# Editing a nanobody against an EthD domain-containing protein

The target is a bacterial EthD domain-containing protein.

Target sequence: MIKLTFCLRRLPHLTREEFQTYWRETHAPLVAKHAEVLGILRYVQNHTAYDEMNAGMQASRGGPPSYDGVAELWFESEEAMAANTSEAAAKAGRELLEDEKKFIDLANSPLWFGDEFEVVK

Starting nanobody, numbered sequentially along the chain: ELQLVESGGGLVQAGGSLTVSCAASGFTLSIYTMGWSRQAPGKERELVAAIIDDDDTNYADTVKGRFTISRDNAKNTLYLQMNSLKPEDTAMYYCALLFFPLDAPFGYWGQGTQVTVSG

Structure prediction before any mutation:
């Protein structure tokens, strides 16, 4: 399987609570609706929380502030995605991108495909 | 069957201009996010431009302000207008089919069209 990781920053006018509520209650059902046509095998939302703990970890490393959440999506393979060229898949993808624009600061939200290497089960 | 055929490459002097084209067949180009990728010898492919809609385009920083992506929906053809060309723009140029929300350049690739910038 191949995994998409999407690190999310909220739009500036939203609170984290507003962002995470929209993501869970409005965006998540839309992803679920299109999961089959897009070939999404698993979809997980990691909602950023535990801010005091996070601040401690940031301070000890001199690191950047956390994202507001991380989306993780699993697909069968690069080959399966390359073959998924249907009009229905293209339209579903366009609908999801348009919804992302409503709550995600896309210019500051990196995403990438990667392969998981399991170290501890 | 989905096909992409690139054309319009050639030899051009630094500072010059060139337009490359991509004819799509077997699908309606305007339904998809389309892009242009390039590959120089010994380098990985680089996405340089993408078009989501006629007024929704994105560019790699290395070409921003110099390259323009466009399409002609009646001809089912994608274009890349390249201005102020530099020797480092020398590459094989490919049109690419991208998907939402992925927009990864992993669609159907043609044979490419060579652009060589001298001087």
């Amino acid at each position: 399987m191949i995994k998409l990781t999407f690190c999310l920053r909220r739009l500036p006018h939203l609170t984290r609570e507003e962002f995470q509520t929209y993501w869970r209650e409005t965006h998540a059902p839309l992803v679920a609706k299109h999961a089959e046509v897009l070939g999404i095998l698993r979809y997980v939302q990691n909602h950023t929380a535990y801010d005091e703990m996070n601040a401690g970890m940031q301070a000890s490393r001199g690191g950047p502030p956390s994202y507001d959440g991380v989306a993780e999506l699993w697909f069968e393979s690069e080959e399966a995605m390359a073959a998924n060229t249907s009009e229905a898949a293209a339209k579903a993808g366009r609908e999801l991108l348009e919804d992302e624009k409503k709550f995600i600061d896309l210019a500051n939200s990196p995403l990438w495909f990667g392969d998981e290497f399991e170290v501890v089960k | 069957e989905l096909q992409l055929v690139e054309s319009g490459g050639g030899l051009v002097q630094a500072g010059g201009s060139l337009t490359v084209s991509c004819a799509a067949s077997g699908f309606t180009l305007s339904i998809y996010t389309m892009g242009w990728s390039r590959q120089a010898p010994g380098k990985e492919r680089e996405l340089v431009a993408a078009i989501i809609d006629d007024d929704d385009t994105n560019y790699a920083d290395t070409v921003k302000g110099r390259f323009t992506i466009s399409r002609d929906n009646a001809k089912n053809t994608l274009y890349l207008q390249m201005n102020s060309l530099k020797p480092e723009d020398t590459a094989m140029y490919y049109c690419a089919l991208l998907f939402f929300p992925l927009d990864a350049p992993f669609g159907y690739w043609g044979q490419g069209t060579q652009v060589t910038v001298s001087g």

All structures here are computed rather than measured, so every effect on binding is a prediction too.

## Round 1: p.Phe100Met and p.Asp103Met

With p.Phe100Met and p.Asp103Met in its CDR3 loop, the binder is less likely to bind than the start, by the model. Its Phe100 originally rests against target Gly93, while its Asp103 only grazes target Leu97. The variant cannot be placed reliably, so its contacts are unknown. A flexible methionine may be a poor substitute for a flat ring, but either edit could be responsible. The start remains the running best.

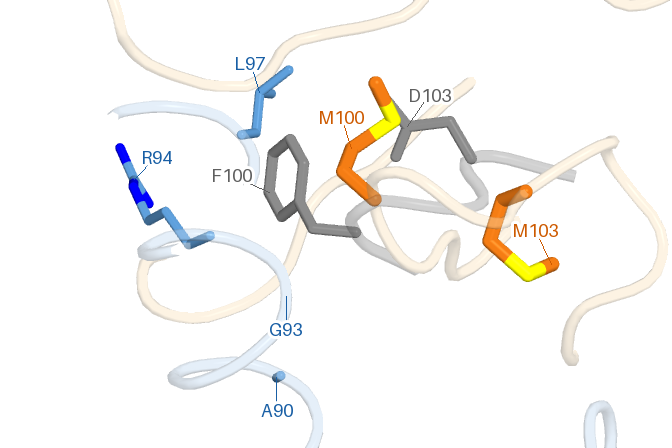
Edits p.Phe100Met and p.Asp103Met, with old side chains in gray, new ones in orange, and target Ala90, Gly93, Arg94 and Leu97 in blue. These views use one predicted model apiece and draw its polar contacts as dashes; the text follows the consensus of the predictions, so the two can differ.

## Round 2: p.Phe99Trp and p.Leu102Ser

The predicted effect of p.Phe99Trp and p.Leu102Ser, both in CDR3, is neutral, and neither is kept. Binder residue 99 trades target Thr85 for the hydrophobic Leu38 and Phe75, while binder residue 102 gives up target Leu4 and merely brushes Phe113. Elsewhere, binder Leu97 picks up target Thr85, and binder Ile52 stops packing against target Arg94. The gains and losses may cancel.

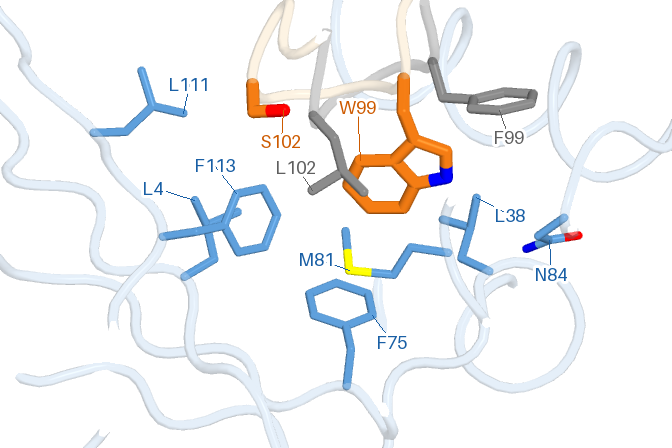
Edits p.Phe99Trp and p.Leu102Ser among target residues including Leu4, Leu38, Phe75 and Phe113.

## Round 3: p.Ile31Glu and p.Phe99Asn

Combining p.Ile31Glu in CDR1 with p.Phe99Asn in CDR3 is expected to reduce affinity sharply, so both are dropped. In the running best, binder Ile31 lies against target Glu87, and binder Phe99 against target Thr85. No dependable pose emerges for the variant. A glutamate beside target Glu87 would bring like charges together, one plausible cause alongside the lost hydrophobic surface.

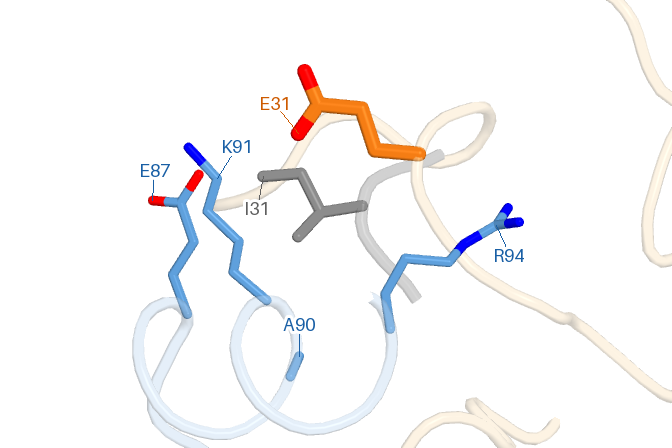
Edit p.Ile31Glu with target Glu87, Ala90, Lys91 and Arg94.

## Round 4: p.Tyr32Pro and p.Thr33Tyr

The CDR1 pair p.Tyr32Pro and p.Thr33Tyr badly underperforms in silico and is discarded. Binder Tyr32 normally hydrogen-bonds to the backbone of target Thr85 and sits against Thr85 and Ala90, whereas binder Thr33 just reaches target Arg94. The variant's placement is uncertain. Proline has no hydroxyl or aromatic ring and restricts the backbone, though the added bulk at binder position 33 could also matter.

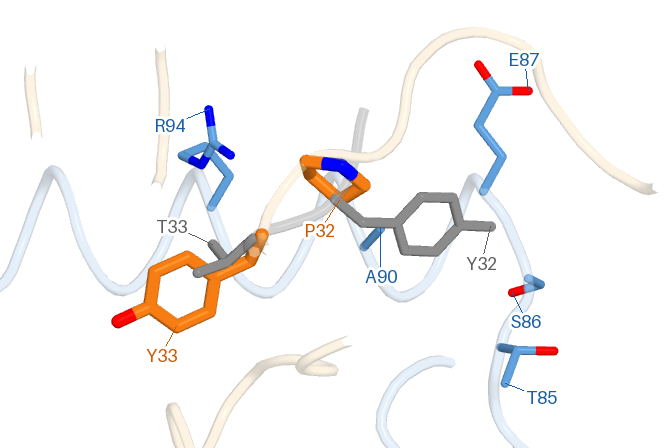
Edits p.Tyr32Pro and p.Thr33Tyr, with the variant laid onto the earlier pose, near target Thr85, Ala90 and Arg94.

## Round 5: p.Thr33Ile

On its own, p.Thr33Ile in CDR1 is expected to enhance affinity, and the variant becomes the running best. Isoleucine keeps threonine's branched shape but is fully nonpolar. It retains the light touch on target Arg94 and adds one on Leu97. Binder Ser30 gains a backbone hydrogen bond to target Arg94, while binder Ile52 loses its packing there. Because the direct contacts are faint, some benefit may come from how the neighboring loops settle.

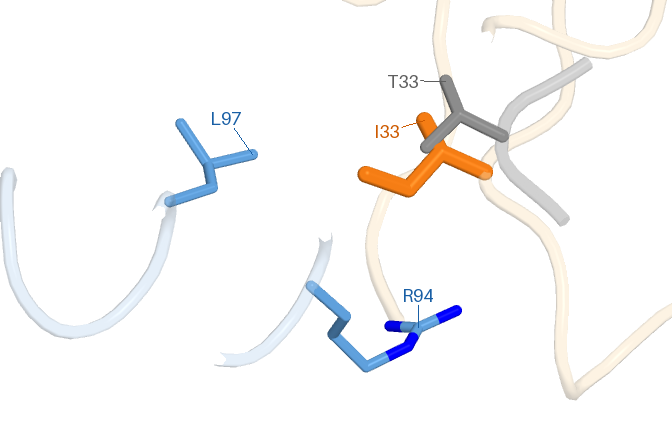
Edit p.Thr33Ile beside target Arg94 and Leu97.

## Round 6: p.Ser30Phe and p.Tyr32Pro

For p.Ser30Phe with p.Tyr32Pro, the predicted effect is strongly negative, and the running best stands. Before the edits, both CDR1 residues hydrogen-bond through their backbones to target Arg94, and the tyrosine also engages target Thr85 and Ala90. The new contacts cannot be assigned with confidence. A distorted CDR1 might spoil several of these interactions at once.

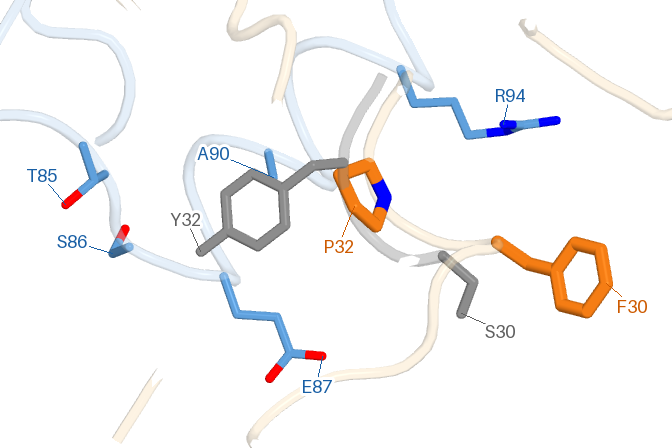
Edits p.Ser30Phe and p.Tyr32Pro with target Thr85, Glu87, Ala90 and Arg94.

## Round 7: p.Tyr32Pro and p.Leu102Ser

Pairing p.Tyr32Pro with p.Leu102Ser makes binding less likely, by the model, and neither carries forward. Binder Pro32 keeps the backbone hydrogen bond to target Arg94 but loses the tyrosine's hold on Thr85 and Ala90. Binder Ser102 meets target Phe113, where the leucine had no stable partner.

The binder also gains contacts from its Phe27 and Thr28 to target Glu87 and a salt bridge from its Asp53 to target Arg94, while its Phe100 leaves target Phe75. Apparently the new contacts do not make up for the old.

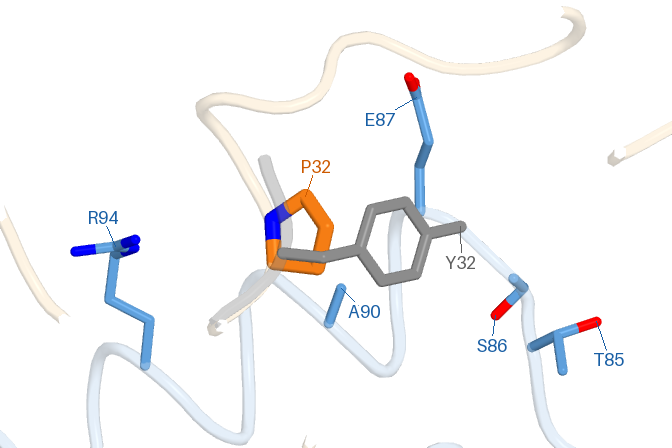
Edit p.Tyr32Pro near target Thr85, Glu87, Ala90 and Arg94.

## Round 8: p.Ile52Phe

The single CDR2 edit p.Ile52Phe is expected to reduce affinity greatly, so isoleucine stays. Binder Ile52 leans on target Leu97 and hydrogen-bonds through its backbone to target Arg94. With phenylalanine, no trustworthy pose is found. The loss belongs to this edit alone, and it suggests that shape matters here as well as hydrophobicity.

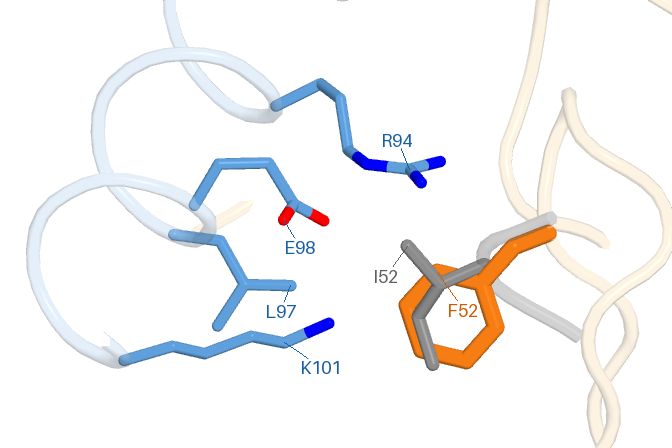
Edit p.Ile52Phe with target Arg94, Leu97, Glu98 and Lys101.

## Round 9: p.Pro101Met

In CDR3, p.Pro101Met performs about level with the running best in silico and is not retained. Binder Pro101 nestles against target Leu4 and Phe113, while the methionine finds no lasting partner. Binder Phe99 also loses target Thr85. The contacts do not explain why these losses are tolerated.

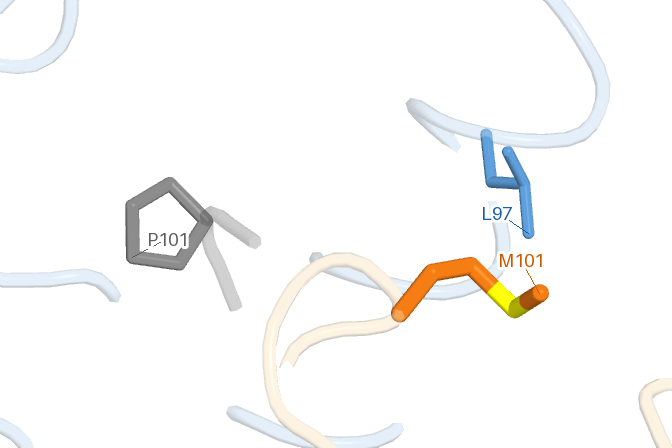
Edit p.Pro101Met, with the old binder laid onto the new pose, near target Leu97.

## Round 10: p.Ile31Met and p.Ile52Tyr

A variant carrying p.Ile31Met and p.Ile52Tyr is far less likely to bind, by the model, and is set aside. Binder Ile31 lies along target Glu87 and Lys91, binder Ile52 along target Leu97, and both backbones hydrogen-bond to target Arg94. The replacements cannot be located reliably. Round 8 makes the aromatic ring at binder position 52 a suspect, without clearing the methionine.

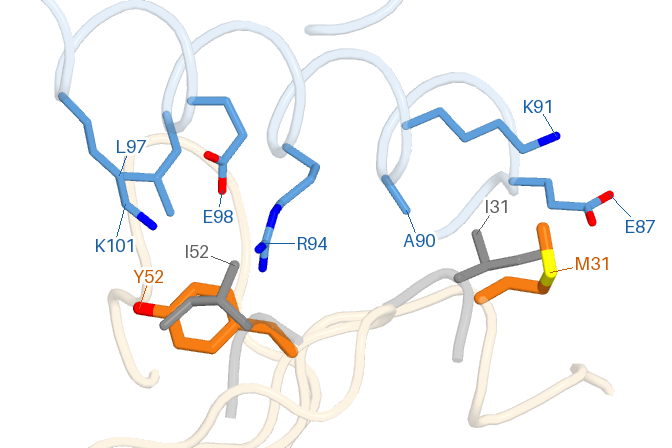
Edits p.Ile31Met and p.Ile52Tyr among target residues including Glu87, Lys91, Arg94 and Leu97.

## Round 11: p.Ile52Leu and p.Phe100Tyr

Together, p.Ile52Leu and p.Phe100Tyr have a large negative predicted effect, and both are dropped. In the running best, binder Phe100 occupies a hydrophobic pocket formed by target Leu38, Ile40, Leu73, Phe75, Gly93 and Leu96. The variant has no convincing pose, so any explanation is tentative. Tyrosine's hydroxyl may be costly to bury there, or leucine, which branches farther from the backbone than isoleucine, may fit poorly against target Leu97.

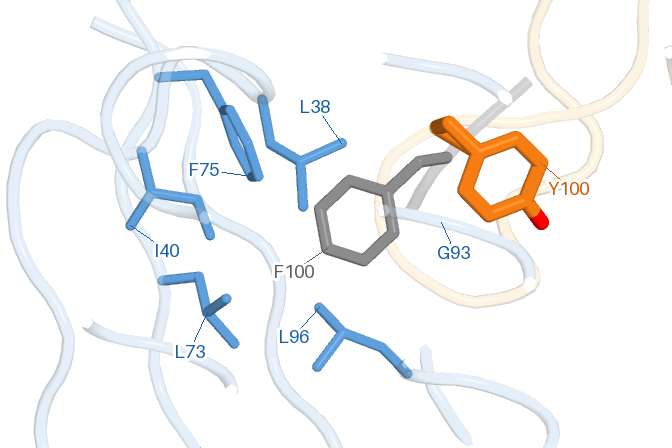
Edit p.Phe100Tyr with target Leu38, Ile40, Leu73, Phe75, Gly93 and Leu96.

## Round 12: p.Ser30Ile and p.Phe100Met

The combination of p.Ser30Ile and p.Phe100Met underperforms in silico, leaving the running best unchanged. Binder Ile30 preserves the backbone hydrogen bond to target Arg94, and binder Ile33 gains packing against that arginine. Binder Met100, however, keeps only target Leu96 from the pocket that phenylalanine occupies. Poorer filling is the likelier cause, consistent with round 1, although neither round tests methionine alone.

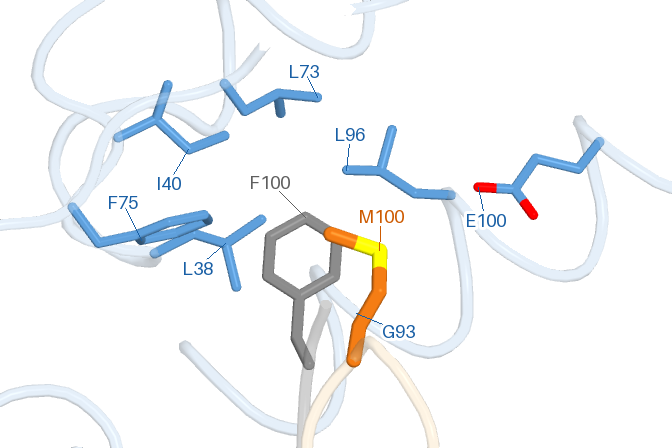
Edit p.Phe100Met among target residues including Leu38, Phe75, Gly93 and Leu96.

## Round 13: p.Asp53Glu and p.Asp103Thr

Affinity is expected to stay about the same with p.Asp53Glu in CDR2 and p.Asp103Thr in CDR3, and neither is adopted. The longer binder Glu53 turns a glancing contact with target Arg94 into a salt bridge. Binder Thr103 skims target Phe113, where aspartate has no consistent contact. The bridge may bring little because pairing charges costs them some of their interactions with water.

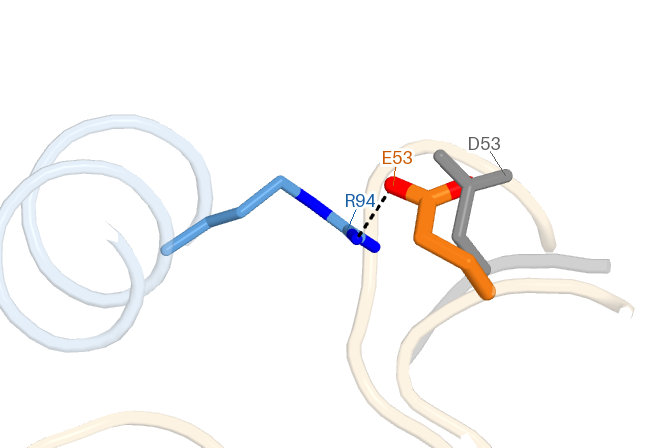
Edit p.Asp53Glu beside target Arg94.

## Round 14: p.Phe99Val and p.Phe100Trp

With p.Phe99Val and p.Phe100Trp in CDR3, the design outperforms the running best in silico and replaces it. Binder Trp100 contacts target Leu38, Ile40, Phe75, Gly93 and Leu96, the same pocket as before apart from Leu73. Binder Val99 swaps firm contact with target Thr85 for light touches on Met81, Ala82, Asn84 and Thr85, and binder Leu102 gains target Met81.

Tryptophan's larger ring may fill the pocket more fully, with a smaller neighbor giving the loop room. The edits arrive together, so neither can take the credit alone.

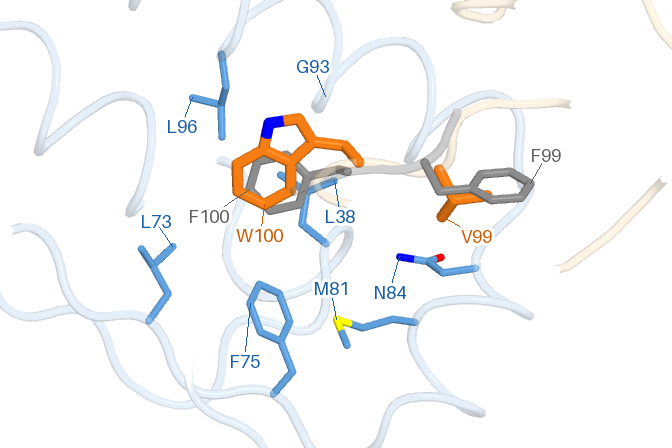
Edits p.Phe99Val and p.Phe100Trp among target residues including Leu38, Phe75, Met81, Asn84 and Leu96.

## Round 15: p.Ile52Trp and p.Gly107Trp

Introducing p.Ile52Trp in CDR2 and p.Gly107Trp in CDR3 is expected to reduce affinity steeply, and neither survives. Binder Ile52 still engages target Arg94 and Leu97 in the running best, whereas binder Gly107 has no regular partner. The variant's pose is unresolved. The result fits the other replacements of binder Ile52, though bulk in place of glycine could contribute.

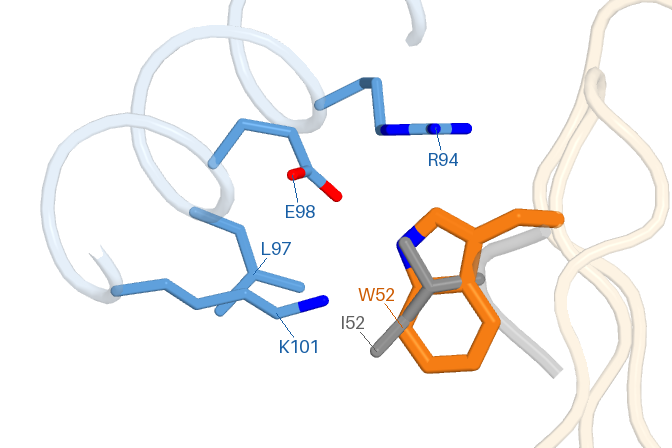
Edit p.Ile52Trp with target Arg94, Leu97, Glu98 and Lys101.

## Round 16: p.Phe106His and p.Tyr108Ser

The CDR3 edits p.Phe106His and p.Tyr108Ser leave the design about as likely to bind, by the model, and are not carried forward. Binder His106 rests against target Glu78 and Ala82, just as phenylalanine does. Binder Ser108 loses the tyrosine's contact with target Thr85. This end of the loop appears to tolerate smaller, more polar side chains.

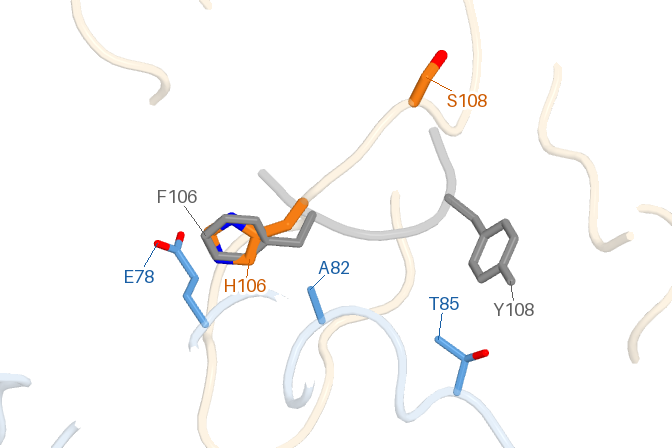
Edits p.Phe106His and p.Tyr108Ser near target Glu78, Ala82 and Thr85.

## Round 17: p.Tyr108Phe

The predicted effect of p.Tyr108Phe is neutral, so tyrosine remains. Without its hydroxyl, this CDR3 residue makes only faint contact with target Thr85, while binder Tyr32 gains target Ser86. As in round 16, close packing from binder position 108 seems dispensable.

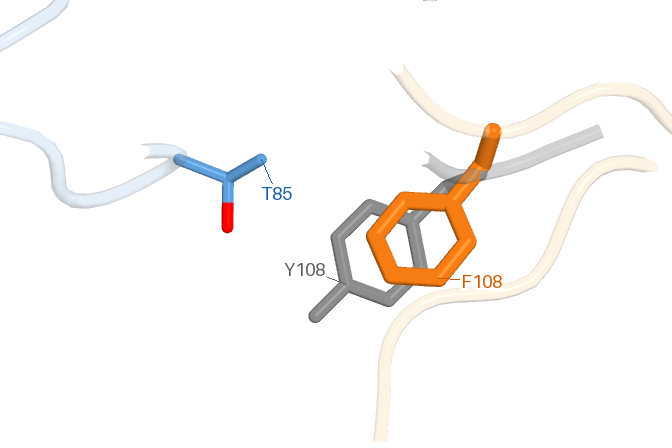
Edit p.Tyr108Phe beside target Thr85.

## Round 18: p.Tyr32Pro and p.Trp100Phe

A variant with p.Tyr32Pro and p.Trp100Phe underperforms by a wide margin in silico and is rejected. Binder Tyr32 hydrogen-bonds with target Thr85 and Arg94 and lies across Thr85, Glu87 and Ala90, but proline only grazes target Ala90 and Arg94. Binder Phe100 keeps most of the pocket, losing target Ile40. A new salt bridge from binder Asp53 to target Arg94 does not rescue the design. The proline looks the more damaging edit, though the two are not separated.

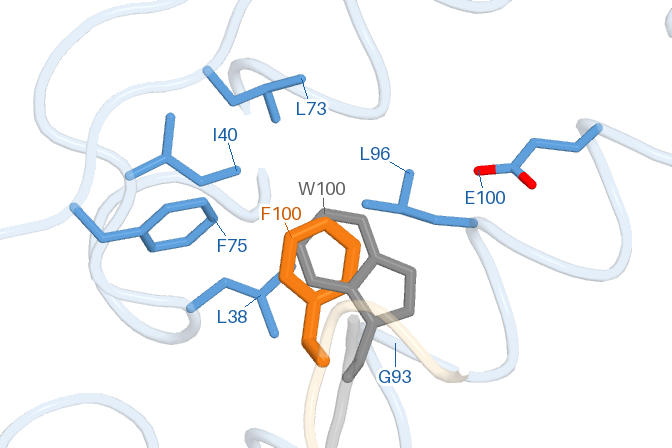
Edit p.Trp100Phe among target residues including Leu38, Ile40, Phe75 and Leu96.

## Round 19: p.Asp103Ser and p.Gly107Ser

For p.Asp103Ser with p.Gly107Ser, the predicted effect is positive, and both join the running best. Neither CDR3 position contacts the target consistently, before or after. Elsewhere, binder Tyr32 gains target Ser86, binder Pro101 trades target Phe75 for Met81, and binder Leu102 moves from target Met81 and Phe113 to Leu97. Removing a charge and a flexible glycine may reshape the loop, but the contacts offer no direct explanation.

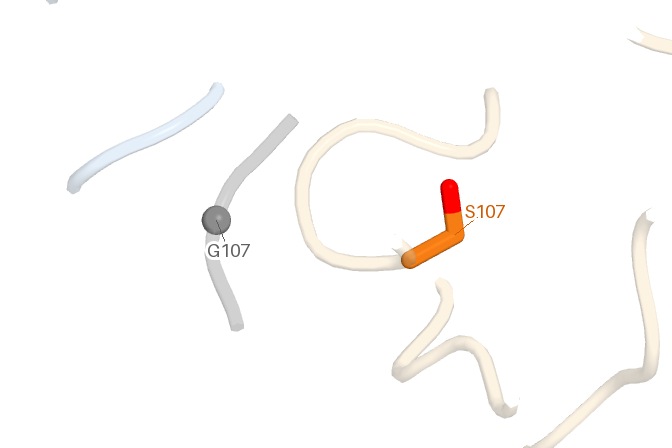
Edit p.Gly107Ser, with the old binder laid onto the new pose and no target residue close enough to draw.

## The best design overall

The round 19 variant ranks highest and is far more likely to bind than the start, by the model. It carries p.Thr33Ile, p.Phe99Val, p.Phe100Trp, p.Asp103Ser and p.Gly107Ser. Confidence in its predicted interface is moderate.

Final sequence: ELQLVESGGGLVQAGGSLTVSCAASGFTLSIYIMGWSRQAPGKERELVAAIIDDDDTNYADTVKGRFTISRDNAKNTLYLQMNSLKPEDTAMYYCALLVWPLSAPFSYWGQGTQVTVSG

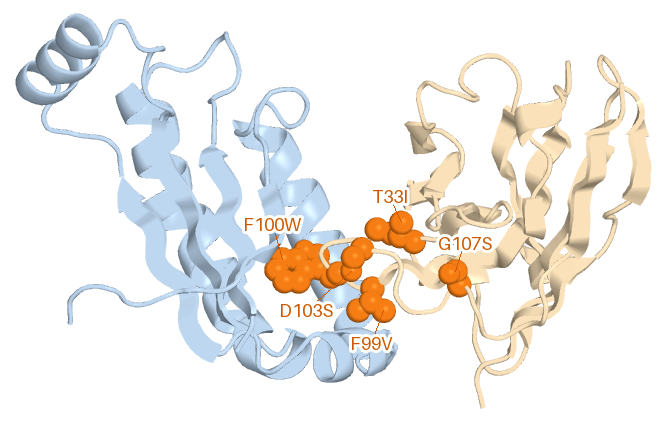
The final complex, with the target in pale blue, the binder in pale orange and side chains that differ from the start as orange spheres.

## What this target wants from a binder

The predictions favor a large, mostly nonpolar aromatic at binder position 100, in the pocket of target Leu38, Ile40, Leu73, Phe75, Gly93 and Leu96. Tryptophan there with valine at 99 does best, while variants with methionine or tyrosine at 100 fall behind. Binder Pro101 and Leu102 extend the hydrophobic contact, though they appear less demanding.

They also favor preserving the loops around target Arg94, which hydrogen-bonds to the backbones of binder Ser30, Ile31, Tyr32 and Ile52. That means tyrosine at binder position 32 and isoleucine at 31, 33 and 52. Binder Asp56 forms a salt bridge with target Lys101, and binder Arg71 puts a like charge near target Arg94, but neither is tested.

The predictions argue against replacing binder Ile52 and against proline at binder position 32, although proline is only ever tried alongside another edit. An extra salt bridge to target Arg94 shows no clear predicted benefit. Binder positions 106 and 108 look tolerant, and serines at 103 and 107 are favored as a pair, even without steady contacts of their own.